# Substitutions in a minibinder against a DUF4878 domain-containing protein

The target is a DUF4878 domain-containing protein from unclassified Nitrospirota.

Target sequence: MKGLIIVLLICGSWWWFWGRADGAVKVIEAQLEAVGKRDYASAYDYLATKTKAAMTPAEFQERFEKNPVAMGRAKSQFWSRSIENDVATISGTIESLDTKQTKARYVLIKENDRWVIQSFSF

Starting binder sequence: DDDEELFKKLYKIQKEMYELIMELAKTGSKKDKKKILKELIKDLEEFWKIIKELAKNPENGPFVRELKPFFRQFVPLIIILLIE

In silico complex, binder last:
């Protein structure tokens, strides 16, 4: 009896800990996919409320146009994933089809139980 | 870049540690439990060696701070598995 309970506790805690940032990574990937389709309106909507107040849609689009690797993402790997006080700090690399790479760093927060992008850099 | 390879190794090692803990829970033999525990200790040593390298980059500070309390919660649970 106790052995089964211990296994369940370990499984649950381990899966939770190592998977707790998956939702935030999915938001990043959804933004990058929207940018790849040139759907900047959808990509912009992933930004946090305060970020939208500080950055216009035109400024947002220009930021990606200055980094063609991020704009033309073929794959991405986000290895560094940390969550402190409901703030997710996620970084990794974005790779285009021609194998060029750029580093990417995202900070996400929760608004209404959803991860939204507070800041990003390439 | 250097951190990317360290993170890849880290994720591989934490998965191996998870599998060893699950194997420990299935094992009834004291001799076999002792072998599994020795492998866990080796993986833990390598894990913390990599953490020390990652900590040299201050950007990894929040990630490094999360790991100690995560692993410490498992010590009493693993002790119970060894006794069982």
């Amino acid at each position: 009896m106790k052995g089964l309970i211990i296994v369940l506790l370990i499984c649950g805690s381990w899966w939770w800990f190592w998977g707790r940032a998956d939702g935030a990574v999915k938001v990043i990937e959804a933004q990058l996919e929207a940018v790849g389709k040139r759907d900047y309106a959808s990509a912009y909507d992933y930004l946090a409320t305060k970020t939208k107040a500080a950055m216009t849609p035109a400024e947002f689009q220009e930021r990606f146009e200055k980094n063609p690797v991020a704009m033309g993402r073929a794959k991405s790997q986000f290895w560094s994933r940390s969550i402190e006080n409901d703030v997710a700090t996620i970084s990794g690399t974005i790779e285009s089809l021609d194998t060029k790479q750029t580093k990417a760093r995202y900070v996400l927060i929760k608004e209404n139980d959803r991860w939204v992008i507070q800041s990003f850099s390439f | 870049d250097d951190d990317e390879e360290l993170f890849k190794k880290l994720y591989k090692i934490q998965k191996e540690m998870y599998e060893l803990i699950m194997e420990l829970a299935k094992t009834g033999s004291k001799k076999d439990k002792k072998k599994i525990l020795k492998e866990l200790i080796k993986d833990l040593e390598e894990f913390w060696k990599i953490i020390k390298e990652l900590a040299k980059n201050p950007e990894n500070g929040p990630f490094v701070r999360e790991l100690k309390p995560f692993f410490r919660q498992f010590v009493p649970l693993i002790i119970i598995l060894l006794i069982e």

All structures and outcomes here are computer predictions, untested by experiment.

## Step 1: Arg65Met and Phe74Gly

Problem: On the binder's third helix, Arg65 forms a salt bridge with target Glu84, and Phe74 rests against target Ile10, Ser13 and Trp14. What happens with methionine and glycine in their places?

Solution: The pair is predicted to be very harmful, leaving no reliable binding pose. Losing the charge, losing the ring or putting flexible glycine in a helix could each be responsible. The starting design stays.

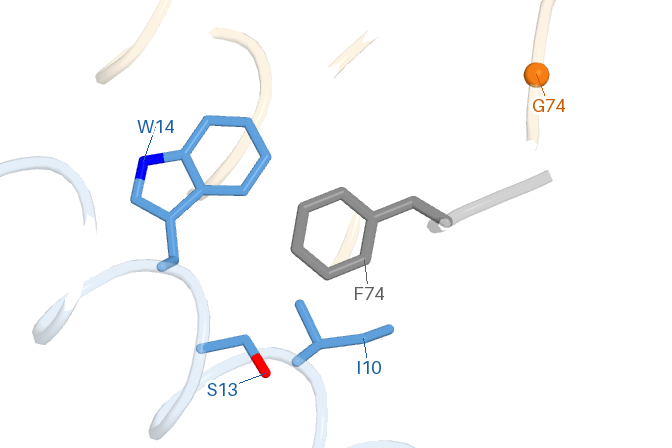
Phe74Gly overlaid on the earlier design's pose, with the old side chain gray, the new residue orange and target Ile10, Ser13 and Trp14 blue. These views use one predicted model apiece and draw its polar contacts as dashes; the discussion ignores those that don't recur across predictions.

## Step 2: Tyr11Lys

Problem: Tyr11, on the binder's first helix, touches target Trp18 and Trp79 and hydrogen-bonds to the Trp79 backbone. Can lysine stand in?

Solution: Lysine is predicted to destabilize the complex greatly and is dropped. The binder cannot be placed with confidence, probably because a flexible, charged chain is a poor replacement for a ring among tryptophans.

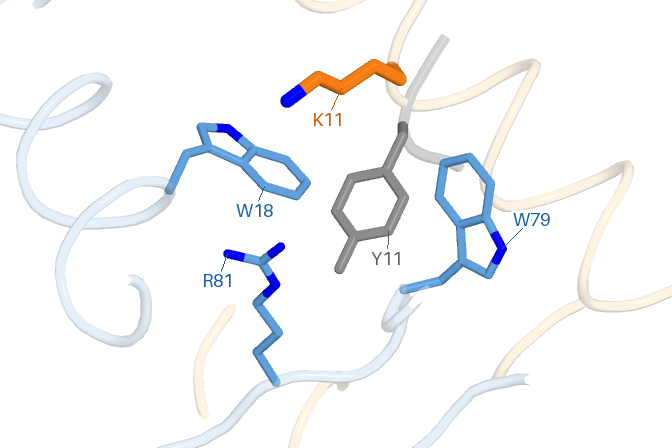
Tyr11Lys beside target Trp18, Trp79 and Arg81.

## Step 3: Glu4Asp and Tyr18Phe

Problem: In the binder's first helix, Glu4 lies against target Trp79, and Tyr18 against target Trp14. What comes of shortening the acid and removing the tyrosine's hydroxyl?

Solution: The pair is predicted to be harmless but no improvement, so the starting design stays. Phe18 contacts target Cys11 and Trp14, while Asp4 only grazes the target. Binder Asp1 reaches target Lys103 and binder Tyr11 loses its backbone hydrogen bond, so gains and losses may cancel.

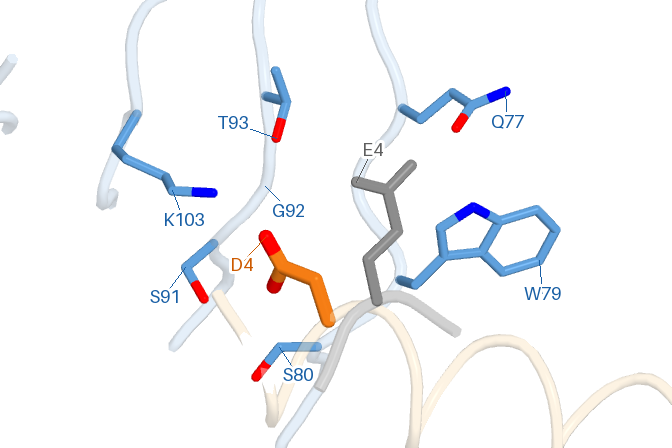
Glu4Asp near target Trp79, Ser80, Thr93 and Lys103.

## Step 4: Glu4Asp and Glu66Asp

Problem: Binder Glu66, on the third helix, touches target Phe17, forms a salt bridge with target Arg20, and hydrogen-bonds to target Ser82 and the Ile83 backbone. What if both it and binder Glu4, beside target Trp79, become aspartate?

Solution: This is predicted to be very harmful and is discarded. No dependable pose emerges, so there are no contacts to explain why.

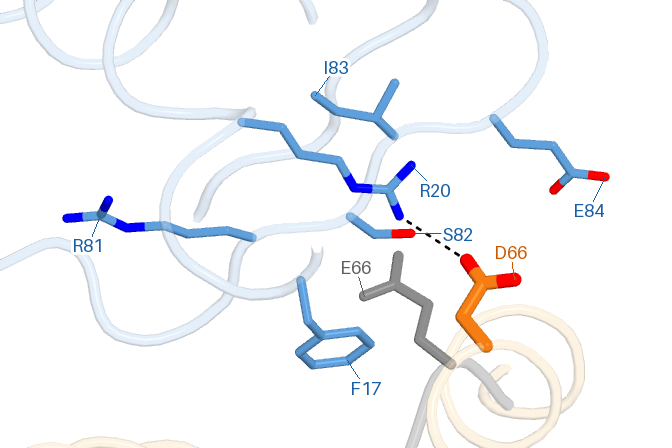
Glu66Asp with target Phe17, Arg20, Ser82 and Ile83.

## Step 5: Tyr18Phe and Glu66Asp

Problem: Binder Tyr18 leans on target Trp14, while binder Glu66 links target Arg20, Ser82 and Ile83. How do phenylalanine and aspartate fare together here?

Solution: They are predicted to stabilize the complex, giving a new best design so far. Phe18 adds contact with target Cys11, Asp66 keeps the polar links, and binder Pro62 gains a backbone hydrogen bond to target Ser82, although binder Glu4 loosens from target Trp79. A more hydrophobic ring may suit the target helix while the shorter acid draws the strand closer, but neither substitution can take sole credit.

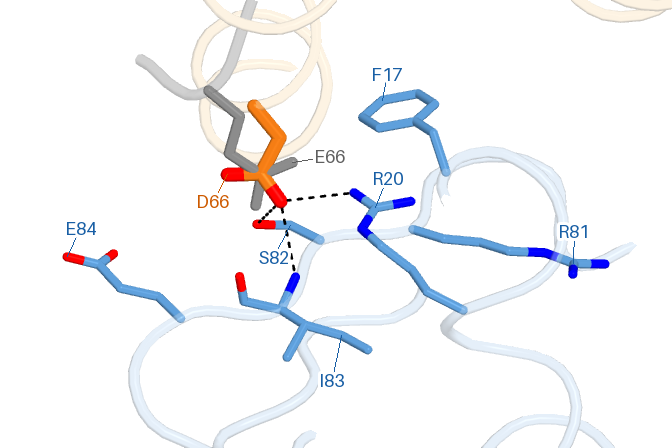
Glu66Asp among target Phe17, Arg20, Ser82 and Ile83.

## Step 6: Glu4Val and Ala25Ile

Problem: Along the binder's first helix, Glu4 now only brushes target Trp79 and Gln101, and Ala25 touches target Val7. What do branched hydrophobic residues do here?

Solution: They are predicted to destabilize the complex greatly and are not kept. Val4 makes little contact. Ile25 reaches target Leu4 as well as Val7, but binder Ile21 loses target Ile10 and Trp14, and binder Phe70 loses target Trp18. The added bulk may wedge the helices apart.

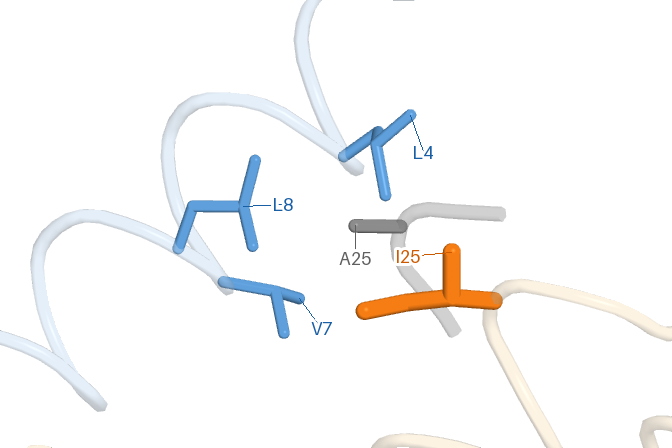
Ala25Ile facing target Leu4, Val7 and Leu8.

## Step 7: Glu4Ile and Phe7Ile

Problem: Binder Glu4 skims target Trp79, and one turn along, binder Phe7 covers target Trp79 and Ser80. What if both become isoleucine?

Solution: The change is predicted to be neutral and is not carried forward. Ile4 meets target Trp79 and Gly92, while Ile7 keeps the ring's partners and adds target Trp18. Binder Lys8 gains a hydrogen bond to target Gln77, but hydrogen bonds lost at binder Tyr11 and Gln14 may offset these gains.

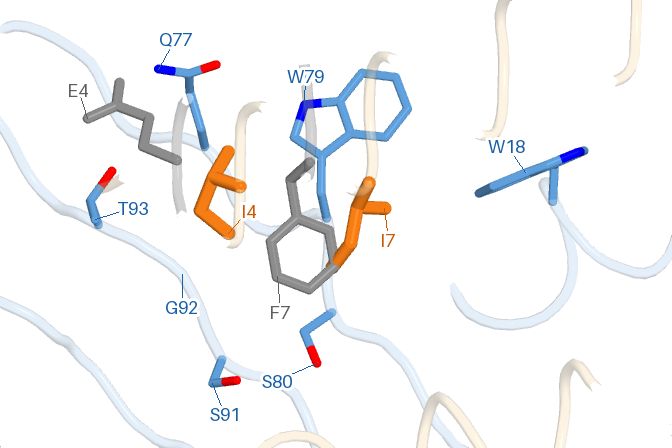
Glu4Ile and Phe7Ile with target Trp18, Trp79, Ser80 and Gly92.

## Step 8: Leu10Ile and Lys26Phe

Problem: Neither Leu10 nor Lys26, on the binder's first helix, contacts the target consistently. Do isoleucine and phenylalanine make a difference?

Solution: The pair is predicted to be helpful and joins the best design so far. Ile10 still has no lasting contact, whereas Phe26 settles on target Val7. Covering more of the hydrophobic target helix is a plausible reason, though Ile10 could contribute within the binder's fold.

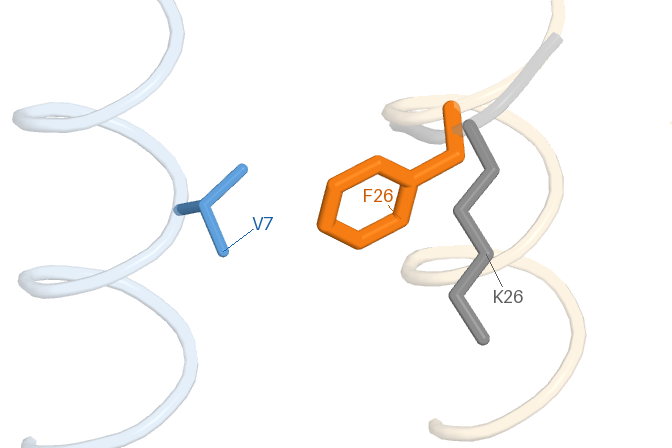
Lys26Phe beside target Val7, with the old binder overlaid on the new pose.

## Step 9: Ile21Met

Problem: Ile21, on the binder's first helix, sits against target Ile10 and Trp14. How does unbranched methionine compare?

Solution: Methionine is predicted to be harmful, so isoleucine stays. Met21 keeps target Ile10 but loses Trp14, and binder Leu81 slips off target Ile6. A new salt bridge from binder Glu59 to target Lys103 apparently cannot make up for the poorer hydrophobic fit.

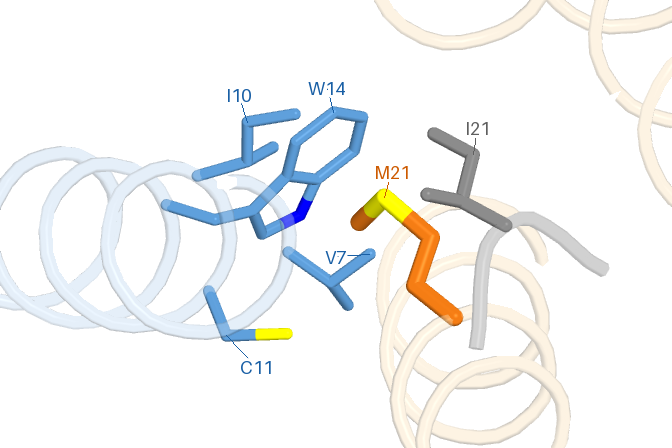
Ile21Met with target Val7, Ile10, Cys11 and Trp14.

## Step 10: Leu81Ile

Problem: Near the end of the binder's third helix, Leu81 touches target Ile6. Does it matter where this side chain branches?

Solution: Isoleucine is predicted to destabilize the complex and is dropped. It still touches target Ile6, and binder Ala25 gains contact with target Val7, so the contacts do not explain the result. Isoleucine's lower preference for helices may play a part.

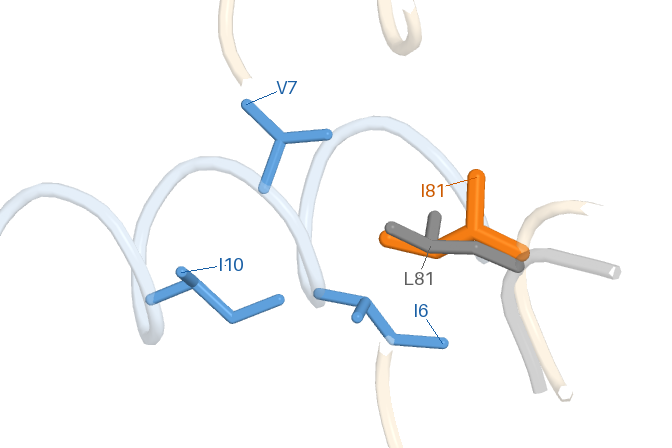
Leu81Ile near target Ile6, Val7 and Ile10.

## Step 11: Pro62Leu and Arg65Ser

Problem: Binder Pro62 touches target Thr89 and makes a backbone hydrogen bond to target Ser82. Binder Arg65 bonds to that serine and pairs with target Glu84. What do leucine and serine do along these strands?

Solution: The pair is predicted to be harmful and is set aside. Leu62 retains target Thr89 without the hydrogen bond, and Ser65 has no stable partner. The missing polar links are a likely cause, though binder Phe71 also loses target Trp14.

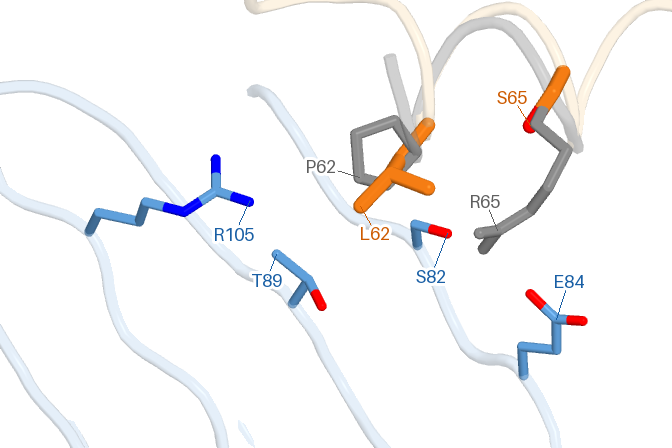
Pro62Leu and Arg65Ser opposite target Ser82, Glu84, Thr89 and Arg105.

## Step 12: Glu4Pro and Phe63Tyr

Problem: Binder Glu4 grazes target Gln77, Trp79 and Thr93, while Phe63 on the binder's third helix rests on target Ser80. What follows from proline and tyrosine here?

Solution: Together they are predicted to be very harmful, yielding no trustworthy pose, and neither is kept. Proline may disturb the first helix, or the added hydroxyl may fit poorly.

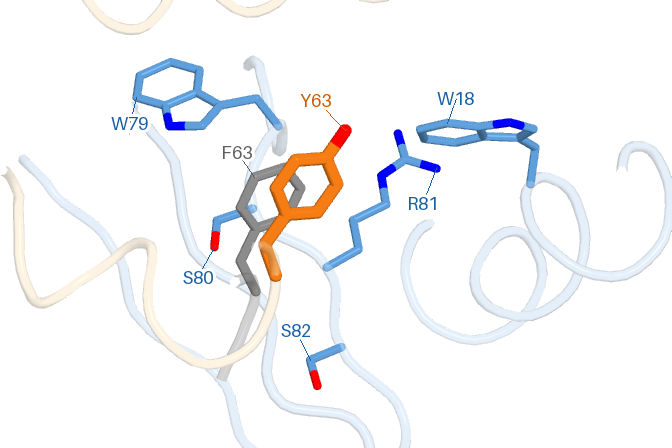
Phe63Tyr with target Trp18, Trp79, Ser80 and Ser82.

## Step 13: Phe70Thr

Problem: Phe70, on the binder's third helix, nestles among target Trp14, Phe17 and Trp18. Can the smaller, polar threonine serve?

Solution: Threonine is predicted to destabilize the complex, so phenylalanine remains. Thr70 only brushes target Trp16 and Phe17, the binder shifts, and its Tyr11 and Gln14 lose hydrogen bonds. The large ring probably helps seat the binder on this aromatic patch.

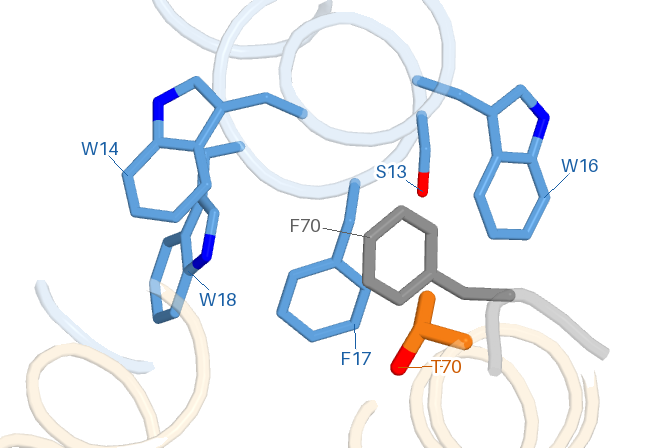
Phe70Thr amid target Trp14, Trp16, Phe17 and Trp18.

## Step 14: Glu4Tyr and Arg65Tyr

Problem: Binder Glu4 lies loosely by target Gln77, Trp79 and Thr93, and binder Arg65 engages target Ser82 and Glu84. What if both become tyrosine?

Solution: The substitutions are predicted to be very harmful and are rejected. Tyr4 lies against target Gln77 and Trp79, but Tyr65 finds no consistent contact. Losing arginine's salt bridge and hydrogen bond may outweigh the new packing.

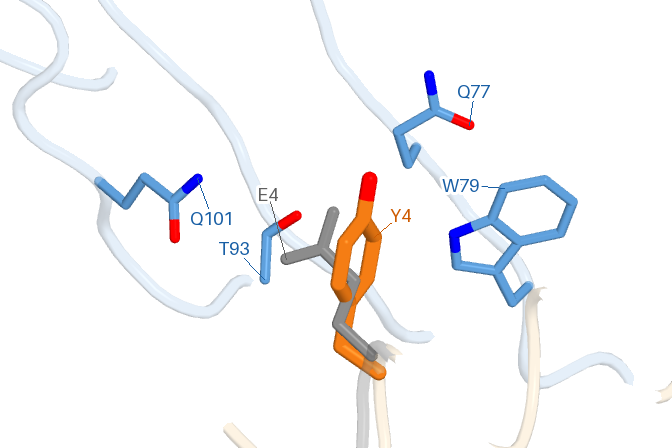
Glu4Tyr beside target Gln77, Trp79, Thr93 and Gln101.

## Step 15: Glu4Met and Arg65Val

Problem: How does the binder fare with methionine for Glu4, at the edge of target Trp79, and valine for Arg65, the partner of target Ser82 and Glu84?

Solution: This pair is predicted to destabilize the complex greatly and is dropped. The pose is too uncertain to read, but valine cannot form a salt bridge, which may contribute.

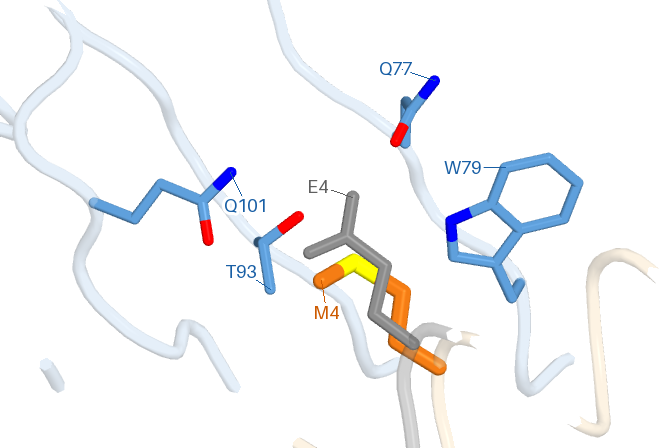
Glu4Met near target Gln77, Trp79, Thr93 and Gln101.

## Step 16: Glu4Asp

Problem: Binder Glu4 makes only glancing contact with target Gln77, Trp79 and Thr93. What does shortening it do on its own?

Solution: Aspartate is predicted to be helpful and enters the best design so far. Asp4 grazes the same residues, and binder Asp66 now also presses against target Arg20, which hardly explains the gain. These same aspartates are predicted to be very harmful in step 4, so their effect seems to depend on the rest of the binder, which now carries Ile10, Phe18 and Phe26.

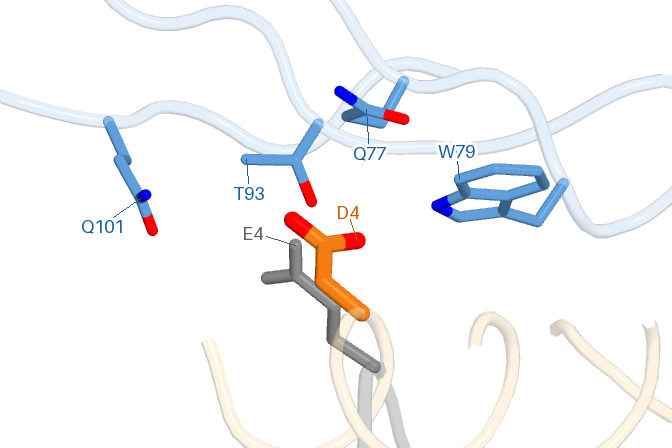
Glu4Asp with target Gln77, Trp79, Thr93 and Gln101.

## Step 17: Lys8Met and Leu77Ile

Problem: Lys8 on the binder's first helix skims target Trp79, and Leu77 on its third contacts target Ile6 and Ile10. What do methionine and isoleucine bring?

Solution: They are predicted to be very harmful and are not kept. Met8 has no regular partner, and Ile77 keeps leucine's contacts. Despite some new packing elsewhere, binder Tyr11 and Gln14 lose hydrogen bonds and binder Met17 leaves target Trp14, suggesting that the first helix sits less well.

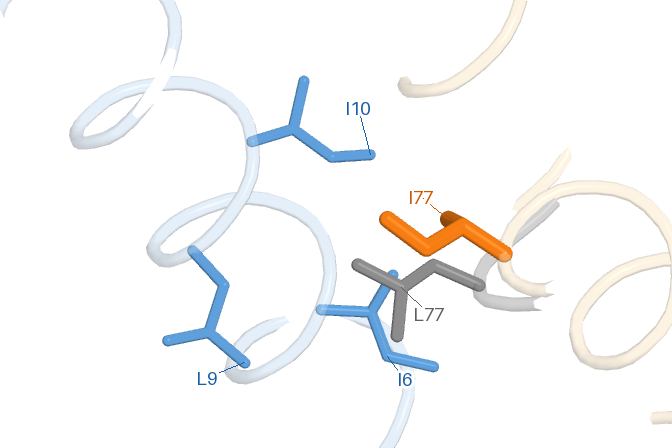
Leu77Ile against target Ile6, Leu9 and Ile10.

## The final design

The overall best comes from step 16 and carries Glu4Asp, Leu10Ile, Tyr18Phe, Lys26Phe and Glu66Asp. Together they are predicted to stabilize the complex greatly relative to the start, with a confidently modelled interface.

Final binder sequence: DDDDELFKKIYKIQKEMFELIMELAFTGSKKDKKKILKELIKDLEEFWKIIKELAKNPENGPFVRDLKPFFRQFVPLIIILLIE

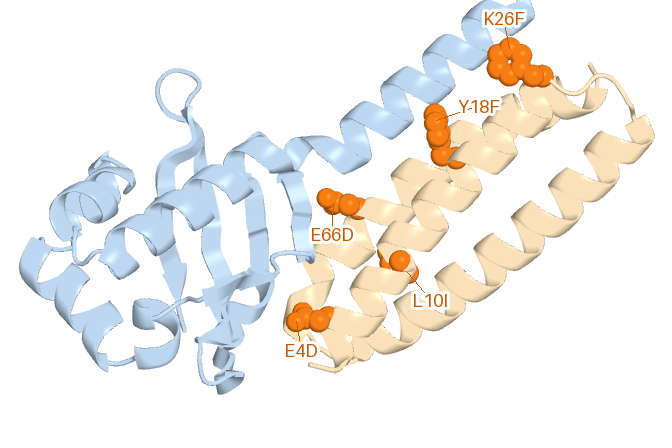
The final complex, with the target pale blue, the binder pale orange and the substituted side chains as orange spheres.

## What this target wants from a binder

The predictions favor broad hydrophobic cover of the target helix from Ile6 to Trp18. Binder Met17, Phe18, Ile21, Leu67, Phe70, Phe71 and Phe74 surround its aromatic residues, while binder Phe26, Leu77, Ile80 and Leu81 cover its aliphatic end. Single substitutions support rings at binder positions 11 and 70, isoleucine at 21 and leucine at 81. Binder Phe7 and Tyr11 also engage target Trp79, and binder Gln14 hydrogen-bonds to target Trp14 and Trp18.

Beside this patch, the predictions favor matched polar groups: binder Arg65 for target Glu84, an acid at binder position 66 for target Arg20, Ser82 and Ile83, and binder Pro62 beside target Ser82. Every replacement of Arg65 fares worse, although each comes with another substitution.

They disfavor trading the central rings for small or charged residues, stripping out the polar links, and assuming that similar hydrophobic side chains are interchangeable. Aspartate is favored at binder positions 4 and 66 only in some combinations, so each substitution is best judged in the sequence that will carry it.